The site on this Bacillota DUF1836 domain-containing protein is mostly polar and strongly acidic. Aspartates and glutamates line its helices and loops, with an arginine and a few hydrophobic side chains among them. A binder has to replace the water around these groups with suitable partners while finding enough nonpolar surface to rest against.

Target sequence: MTSLFRMKELENLKKIVIPKWEEIPNRGLYKVELIKFVRGNLSPLFINDENFITSSMINNYVKQGHIKEPVNKKYYRDSIAQLLAIVIFKQAIQIDEISKGIAIELRSFTIRDIYDNFVEVFLDAKNKVLRRFGHKITIDFEVSDHHDKVLYYLAISLFTKLYTTAIIKNR

Starting sequence of the 63-residue helical minibinder: MLSLRERADIILKRYYRGGEAGRRRALRPADAAELRELLRRMSPRARRFVRRRARRLREEAAR

The two are predicted to dock like this:
Amino acid sequence: MTSLFRMKELENLKKIVIPKWEEIPNRGLYKVELIKFVRGNLSPLFINDENFITSSMINNYVKQGHIKEPVNKKYYRDSIAQLLAIVIFKQAIQIDEISKGIAIELRSFTIRDIYDNFVEVFLDAKNKVLRRFGHKITIDFEVSDHHDKVLYYLAISLFTKLYTTAIIKNR
Amino acid sequence: MLSLRERADIILKRYYRGGEAGRRRALRPADAAELRELLRRMSPRARRFVRRRARRLREEAAR
């Protein structure tokens, strides 16, 4: 009987959705609300790590310039979007590298444009990695430029790592 | 070096931001030809990104 080994963590990972831009609050979140929002959306990515986002982490990200400063102690959509991307991808690469990648894109595009593209690639990579069956595994994706290729490689590497972690945990 | 998306965005910004009072101008034949070629070289997802950019630039210009 393998009911306890139906890979609950893997099923949670397969079901994860990242909030679209319009689903990110822009009313202004106090830090406690911000932490709750991030935990509510991203916890499936952090098996056995309930402290993947803390008040002191958020303070450091603001101080280091990785996310936009709060206004009257409230965090708005731009900051929340940046935080979501950082928290997700810091599992795979250094935060400074994430911030540099975002800064390069901001030379041409808005945070909204960058975030929408990130959500699309993240969810496509999730499905491509986690919804494969059979003995031969092929992951196909099409890119037009190096920025798009880098984002796909980053997302694929993250999901292959998370798949492995989920399997090992359920042994 | 500018990506295909960045090159397309430069053309789109000129088109939607180049007129007064948000009214767009006619797209120059050379720009139209270049934009068509850039879009042809893009993946479907990159084309969606550019179409989204165009819509947002149009909305910005209409304000």

All structures and binding outcomes here are computational estimates, and none has been measured. Each variant is compared with the reference, the best design up to that point. Edits are always in the binder, and residues numbered above 100 belong to the target.

The first variant has K to L at position 13, S to H at 43 and R to Y at 48. K13 hydrogen bonds to the backbone of target S108, S43 lies against the target's E142–S144 loop, and R48 grazes E120. Carrying these edits, the binder is greatly impaired in predicted binding relative to the reference. No reliable pose emerges, so the responsible edit is unknown.

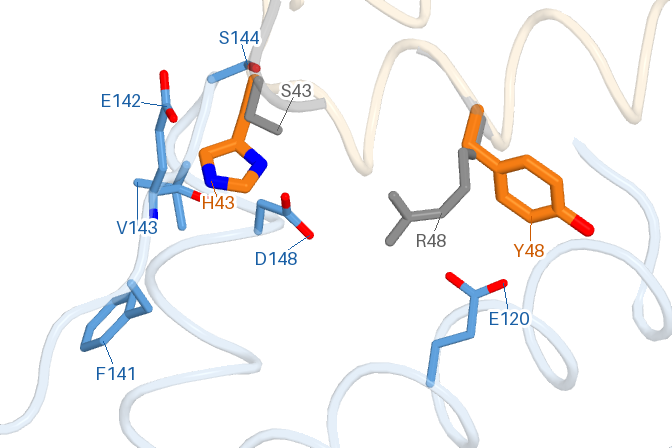
S to H at 43 and R to Y at 48, overlaid on the reference pose near target E120 and E142–S144, with old side chains gray, new ones orange and target residues blue. Only one of the repeated predictions is pictured each time, with dashes for its possible hydrogen bonds; the text goes by what most predictions agree on, which may be fewer bonds.

Next come D to F at position 9, M to Q at 42 and R to W at 53. D9 touches target F109, M42 touches S144, and R53 lies on F109 while forming a salt bridge with D113. What these edits produce is much weaker predicted binding. The binder cannot be placed with confidence. Two added aromatic rings may crowd F109, and tryptophan cannot supply the salt bridge.

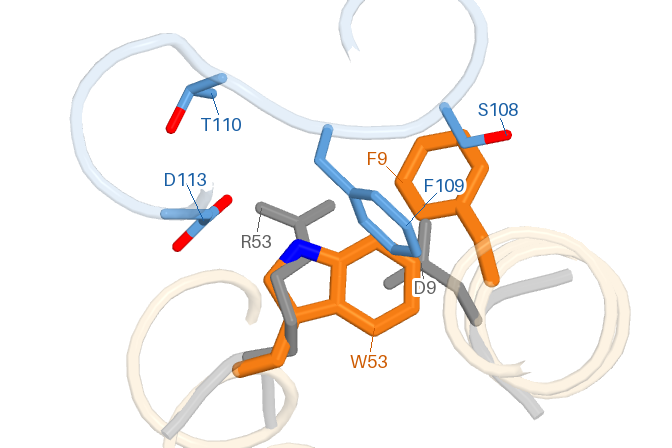
R to W at 53 and D to F at 9, overlaid on the reference pose near target F109 and D113.

Another variant combines L to I at position 4, E to Q at 6 and R to I at 56. L4 contacts target S144, E6 hydrogen bonds to S108 and rests on F109, and R56 pairs with D113 and D116 beside the like-charged R112. The binder is expected to bind far worse than the reference. With no dependable pose, the three effects cannot be separated.

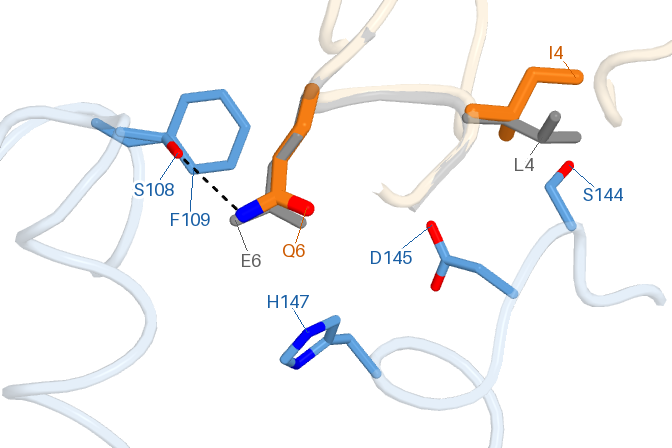
E to Q at 6 and L to I at 4, with target S108, F109 and S144.

Three helix 4 arginines change together: R to D at position 45 and R to K at both 53 and 56. R45 forms a salt bridge with target D148, while the other two pair with D113. Predicted binding is severely impaired, and the pose is uncertain. An aspartate facing D148 plausibly repels it, though the shorter reach of lysine could also matter.

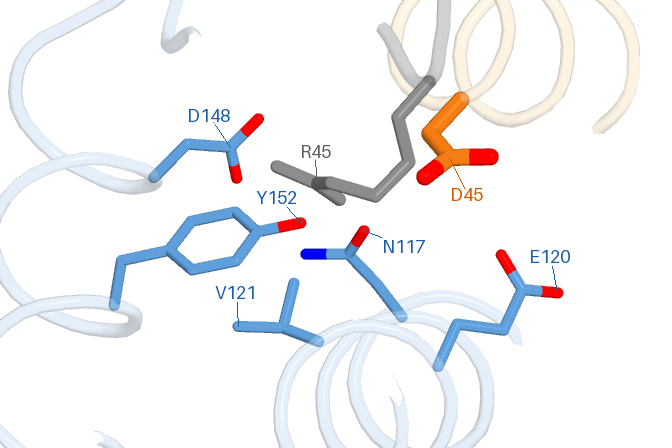
R to D at 45, with target N117, V121 and D148.

R to Q at position 45 is tried alone. Besides pairing with target D148, R45 hydrogen bonds to N117 and leans on V121. The edit produces tighter predicted binding, and this variant becomes the reference. Q45 keeps the N117 and V121 contacts without the salt bridge. Elsewhere, binder P44 meets E142 and R52 meets D116, while K13 loses its hydrogen bond and R53 some of its packing. A shorter, neutral amide probably fits this spot better, even on an acidic surface.

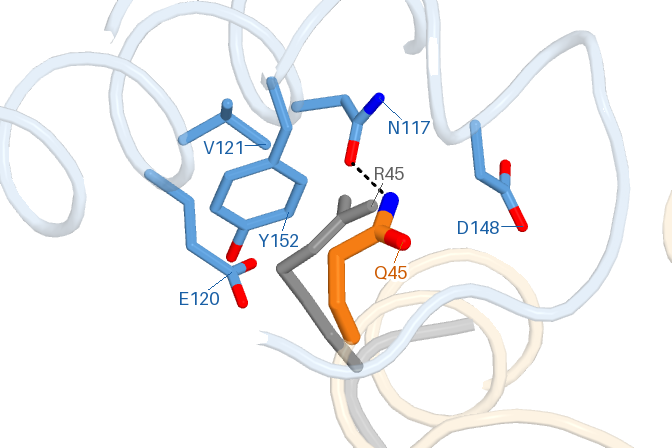
R to Q at 45, with target N117, V121 and D148.

F to M at position 49 replaces a ring that sits against target F109, D113 and N117. The binder is computed to bind far worse than the reference. M49 reaches the same residues, while binder R53 gains a hydrogen bond to the S108 backbone and E6 loses its packing against S108. The contacts alone do not explain the drop, but a flexible chain may fill this space less well than a flat ring.

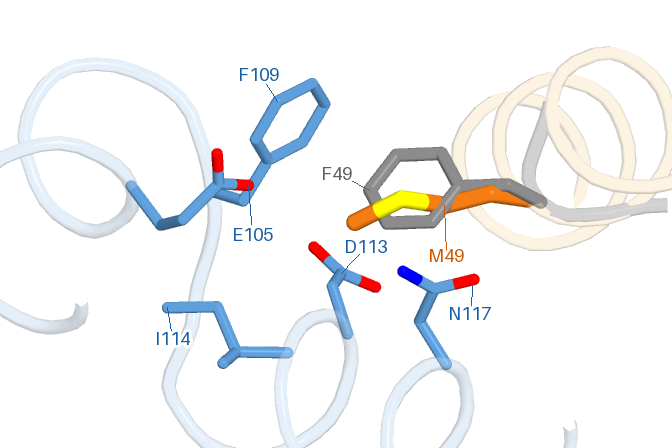
F to M at 49, with target F109, D113 and N117.

The following variant has M to T at position 42, S to T at 43 and Q to H at 45. M42 brushes target S144, S43 nestles against E142 and V143 with a backbone hydrogen bond to S144, and Q45 engages N117 and V121. Relative to the reference, modelled binding is greatly impaired. No trustworthy pose results. Branched threonines may distort the binder's loop, but no edit is isolated.

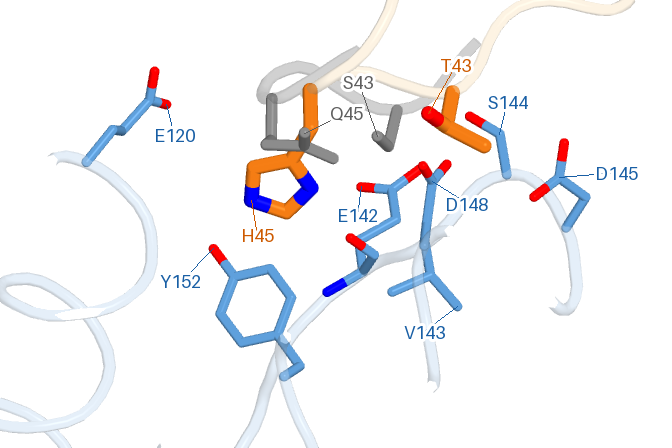
Q to H at 45 and S to T at 43, overlaid on the reference pose near target E142–S144 and D148.

S to L at position 43 changes only the serine that sits against target E142–S144. What it produces is much weaker predicted binding, with no settled pose. The two loops approach closely enough for a backbone hydrogen bond, which probably leaves little room for leucine.

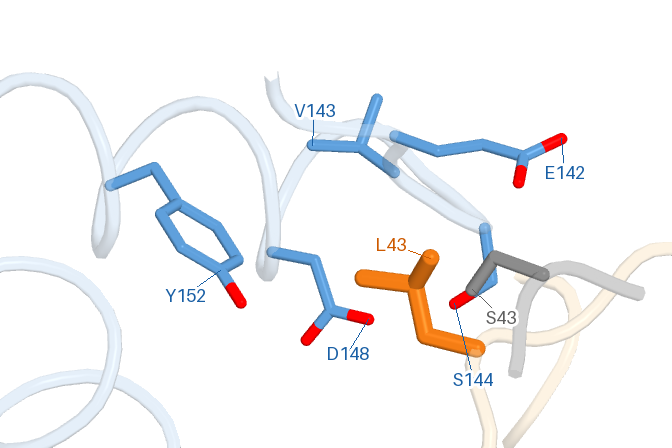
S to L at 43, with target E142, V143 and S144.

R to K at position 5 comes with D to S at 9 and R to Q at 41. In the reference, R5 pairs with target E105 and D148 and lies on F109, D9 touches F109, and R41 skims S144. The binder is predicted to bind better, and all three edits are kept. K5 forms salt bridges with D145 and D148, S9 lightly touches S108 and F109, and Q41 still skims S144. Lysine may suit the aspartate pair, and removing D9 may ease repulsion from the acidic surface, but the gain belongs to the set.

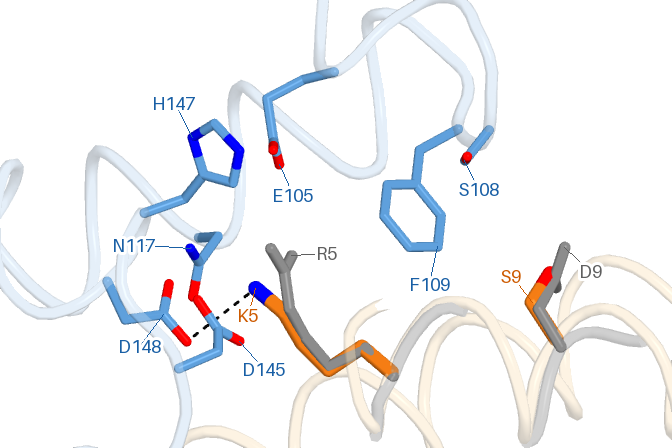
R to K at 5 and D to S at 9, with target E105, F109, D145 and D148.

Next are R to L at position 17, L to A at 38 and R to N at 56. Only R56 has steady contacts, pairing with target D113 and D116 while pressed against R112. Carrying these edits, the binder is improved in predicted binding and becomes the reference. N56 hydrogen bonds to R112 and D113. Binder E59 gains a salt bridge with R112, although R63 also comes near that positive charge and P44 leaves E142. Relieving repulsion at position 56 is a likely reason, but L17 and A38, still away from the target, could act through the fold.

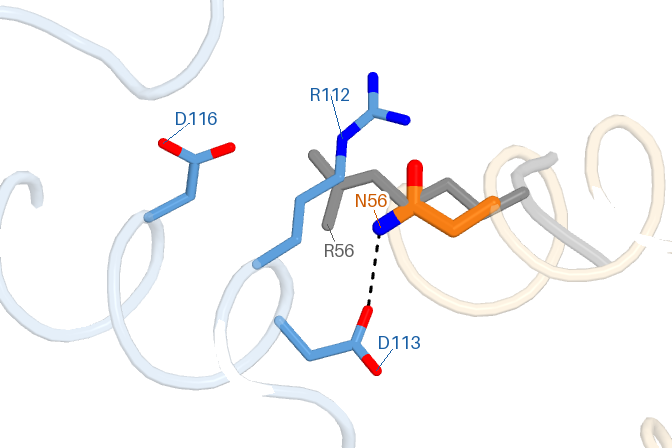
R to N at 56, with target R112, D113 and D116.

A further variant has L to Q at position 4, E to R at 6 and Q to W at 45. L4 grazes target S144, E6 contacts S108 and F109, and Q45 now hydrogen bonds to both N117 and D148 beside V121. The edits produce far weaker computed binding. Q4 makes no lasting contact, while R6 keeps the glutamate's partners and adds a salt bridge with E105. W45 lies against E120 and D124 instead of the glutamine's partners, and the lost hydrogen bonds may outweigh the new charge pair.

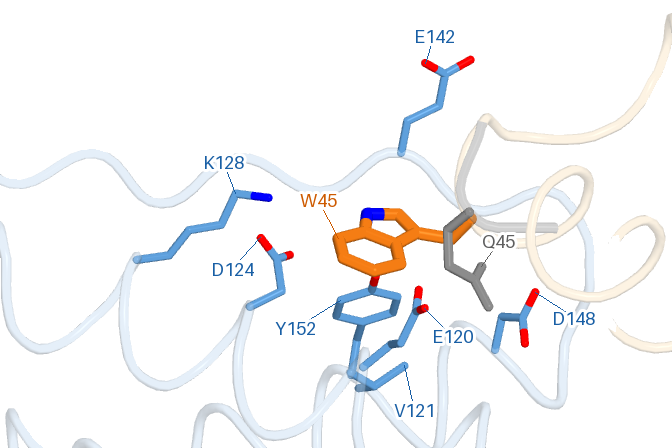
Q to W at 45, with target E120, V121, D124 and D148.

K to M at position 5 is combined with E to Q at 6 and F to R at 49. K5 pairs with target D145 and D148, E6 hydrogen bonds to S108, and both E6 and F49 contact F109. The binder is expected to bind much worse than the reference, and its placement is unresolved. Losing either the lysine's charge or the aromatic ring could account for this.

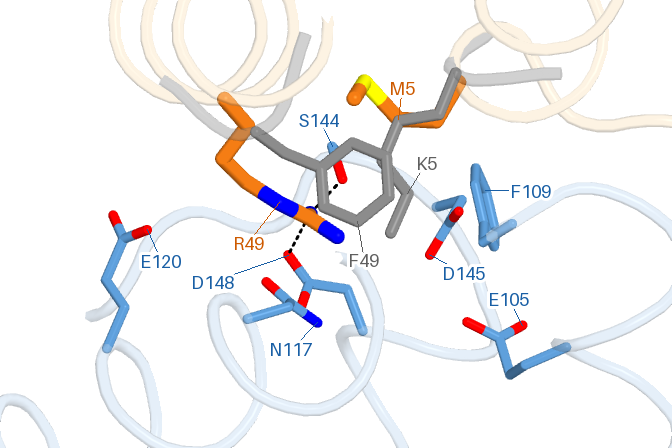
F to R at 49 and K to M at 5, with target F109, N117, D145 and D148.

R to S at position 52 replaces an arginine that runs along target D116 and forms a salt bridge with E120. Against the reference, predicted binding is impaired. S52 has no persistent contact, and binder R63 moves away from R112. Serine is presumably too short to reach the acids, and it has no charge to offer them.

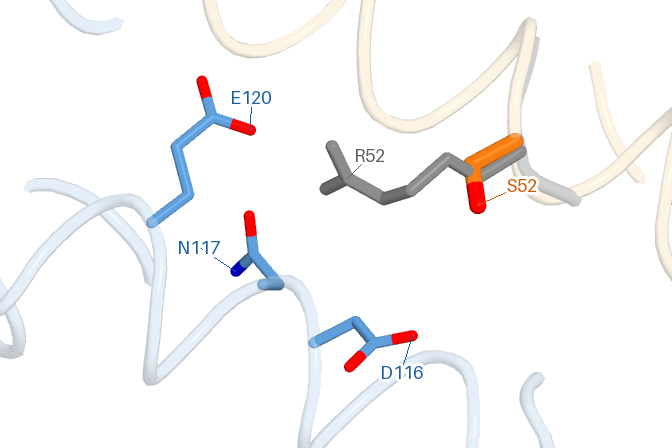
R to S at 52, with target D116, N117 and E120.

Helix 4 then takes A to S at position 46, R to E at 48 and F to M at 49. A46 lightly touches target S144 and D148, R48 pairs with E120, and F49 sits against F109, D113 and N117. What results is much weaker modelled binding, without a credible pose. M49 is already costly alone, and E48 probably adds repulsion from E120.

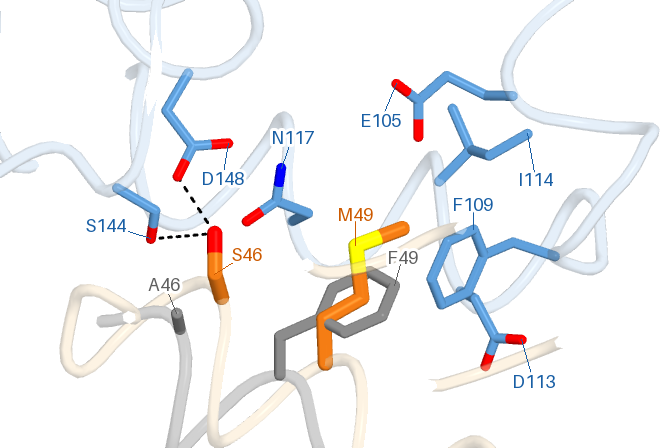
F to M at 49 and A to S at 46, with target F109, N117, S144 and D148.

Another variant has Q to R at position 41, S to D at 43 and R to A at 58. Q41 brushes target S144, S43 lies against E142–S144, and R58 has no regular partner. The binder is predicted to bind far worse than the reference. The pose shifts, with D43 only grazing E142 and neither R41 nor A58 engaging the target. Binder Q45, R52 and N56 also lose contacts. Repulsion between D43 and E142 may push the loops apart.

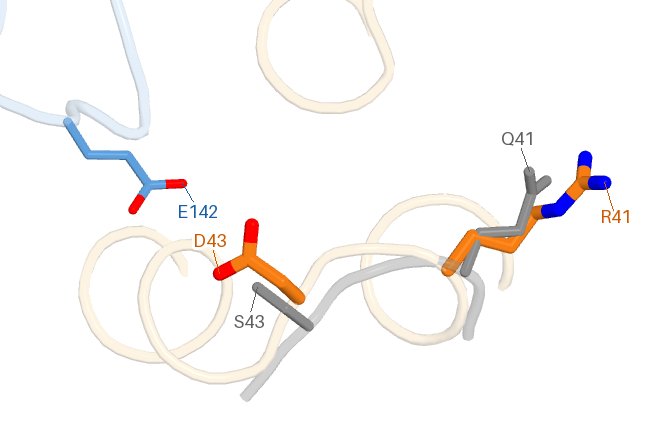
S to D at 43 and Q to R at 41 near target E142, with the old binder overlaid on the new pose.

F to A at position 49 trims the side chain facing target F109, D113 and N117 to a methyl group. Relative to the reference, the binder is greatly impaired in computed binding. A49 just reaches N117, and a new hydrogen bond from binder S9 to the S108 backbone does not compensate. Together with the methionine result, this suggests that both the bulk and the shape of the ring matter.

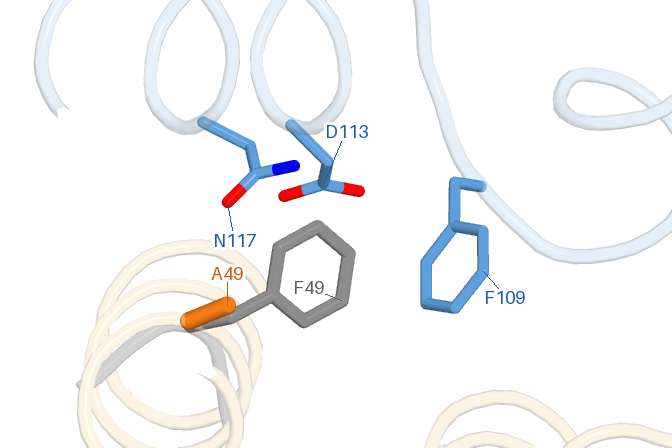
F to A at 49, with target F109, D113 and N117.

E to L at position 6 comes with S to V at 43 and Q to H at 45. E6 hydrogen bonds to target S108, S43 adjoins E142–S144, and Q45 links N117 and D148. The edits produce much weaker predicted binding. L6 contacts only F109, V43 keeps the serine's contacts, and H45 bonds to D148 and touches E120 but leaves N117 and V121. The missing hydrogen bonds to S108 and N117 are plausible causes.

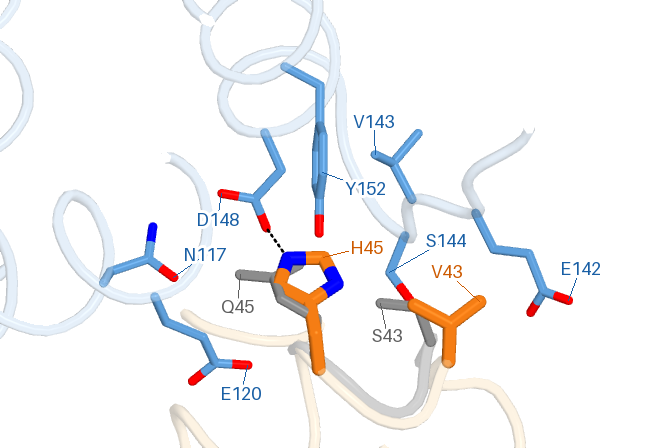
Q to H at 45 and S to V at 43, with target N117, E120, E142–S144 and D148.

E to K at position 6 is joined by M to F at 42 and R to M at 53. E6 and R53 both hydrogen bond to target S108 and flank F109, R53 also pairs with D113, and M42 skims S144. The binder is expected to bind far worse than the reference. No convincing pose is found, so disruption around S108 is only one possible reason.

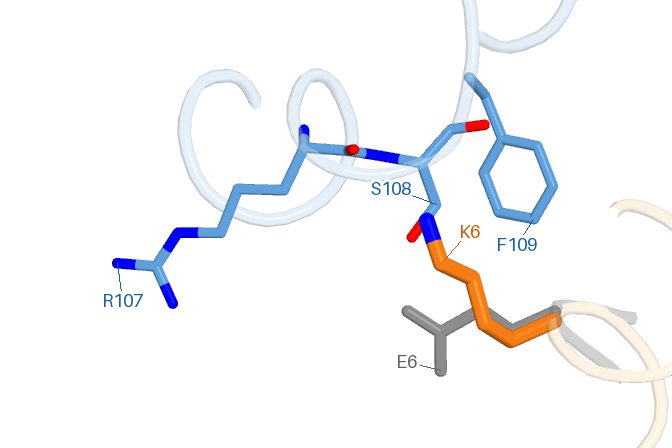
E to K at 6, overlaid on the reference pose near target R107, S108 and F109.

The best design carries R to K at position 5, D to S at 9, R to L at 17, L to A at 38, R to Q at 41, R to Q at 45 and R to N at 56. It is predicted to bind far better than the starting design, with a confidently modelled interface.

Final sequence: MLSLKERASIILKRYYLGGEAGRRRALRPADAAELREALRQMSPQARRFVRRRARNLREEAAR

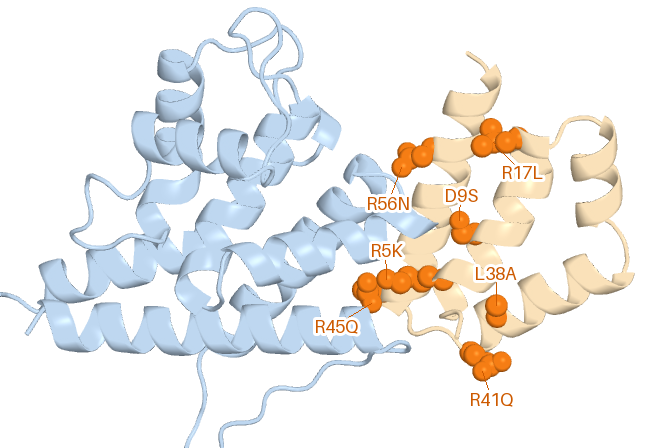
The final complex, with the target pale blue, the binder pale orange and side chains that differ from the start as orange spheres.

The predictions favor a binder whose helix 4 carries most of the interface, supported by helix 1 and the loop at position 43. The clearest preferences come from single edits. Position 49 wants phenylalanine against target F109, and position 43 a small serine against E142–S144. Position 45 prefers glutamine to arginine between N117, V121 and D148, while position 52 benefits from a long, positive side chain reaching E120.

Combined edits give less certain support for K5 beside target D145 and D148, a small neutral residue at 9, and N56 beside R112. Binder E6, R48 and R53 are worth keeping, since every variant that replaces one has much weaker predicted binding, though none isolates it.

The predictions argue against shrinking or replacing the ring at 49 and against bulk at 43. More tentatively, they disfavor acids facing target E120, E142 or D148, and large rings at 45. Positive charge is best placed selectively: despite the acidic surface, every predicted improvement removes at least one arginine from the interface.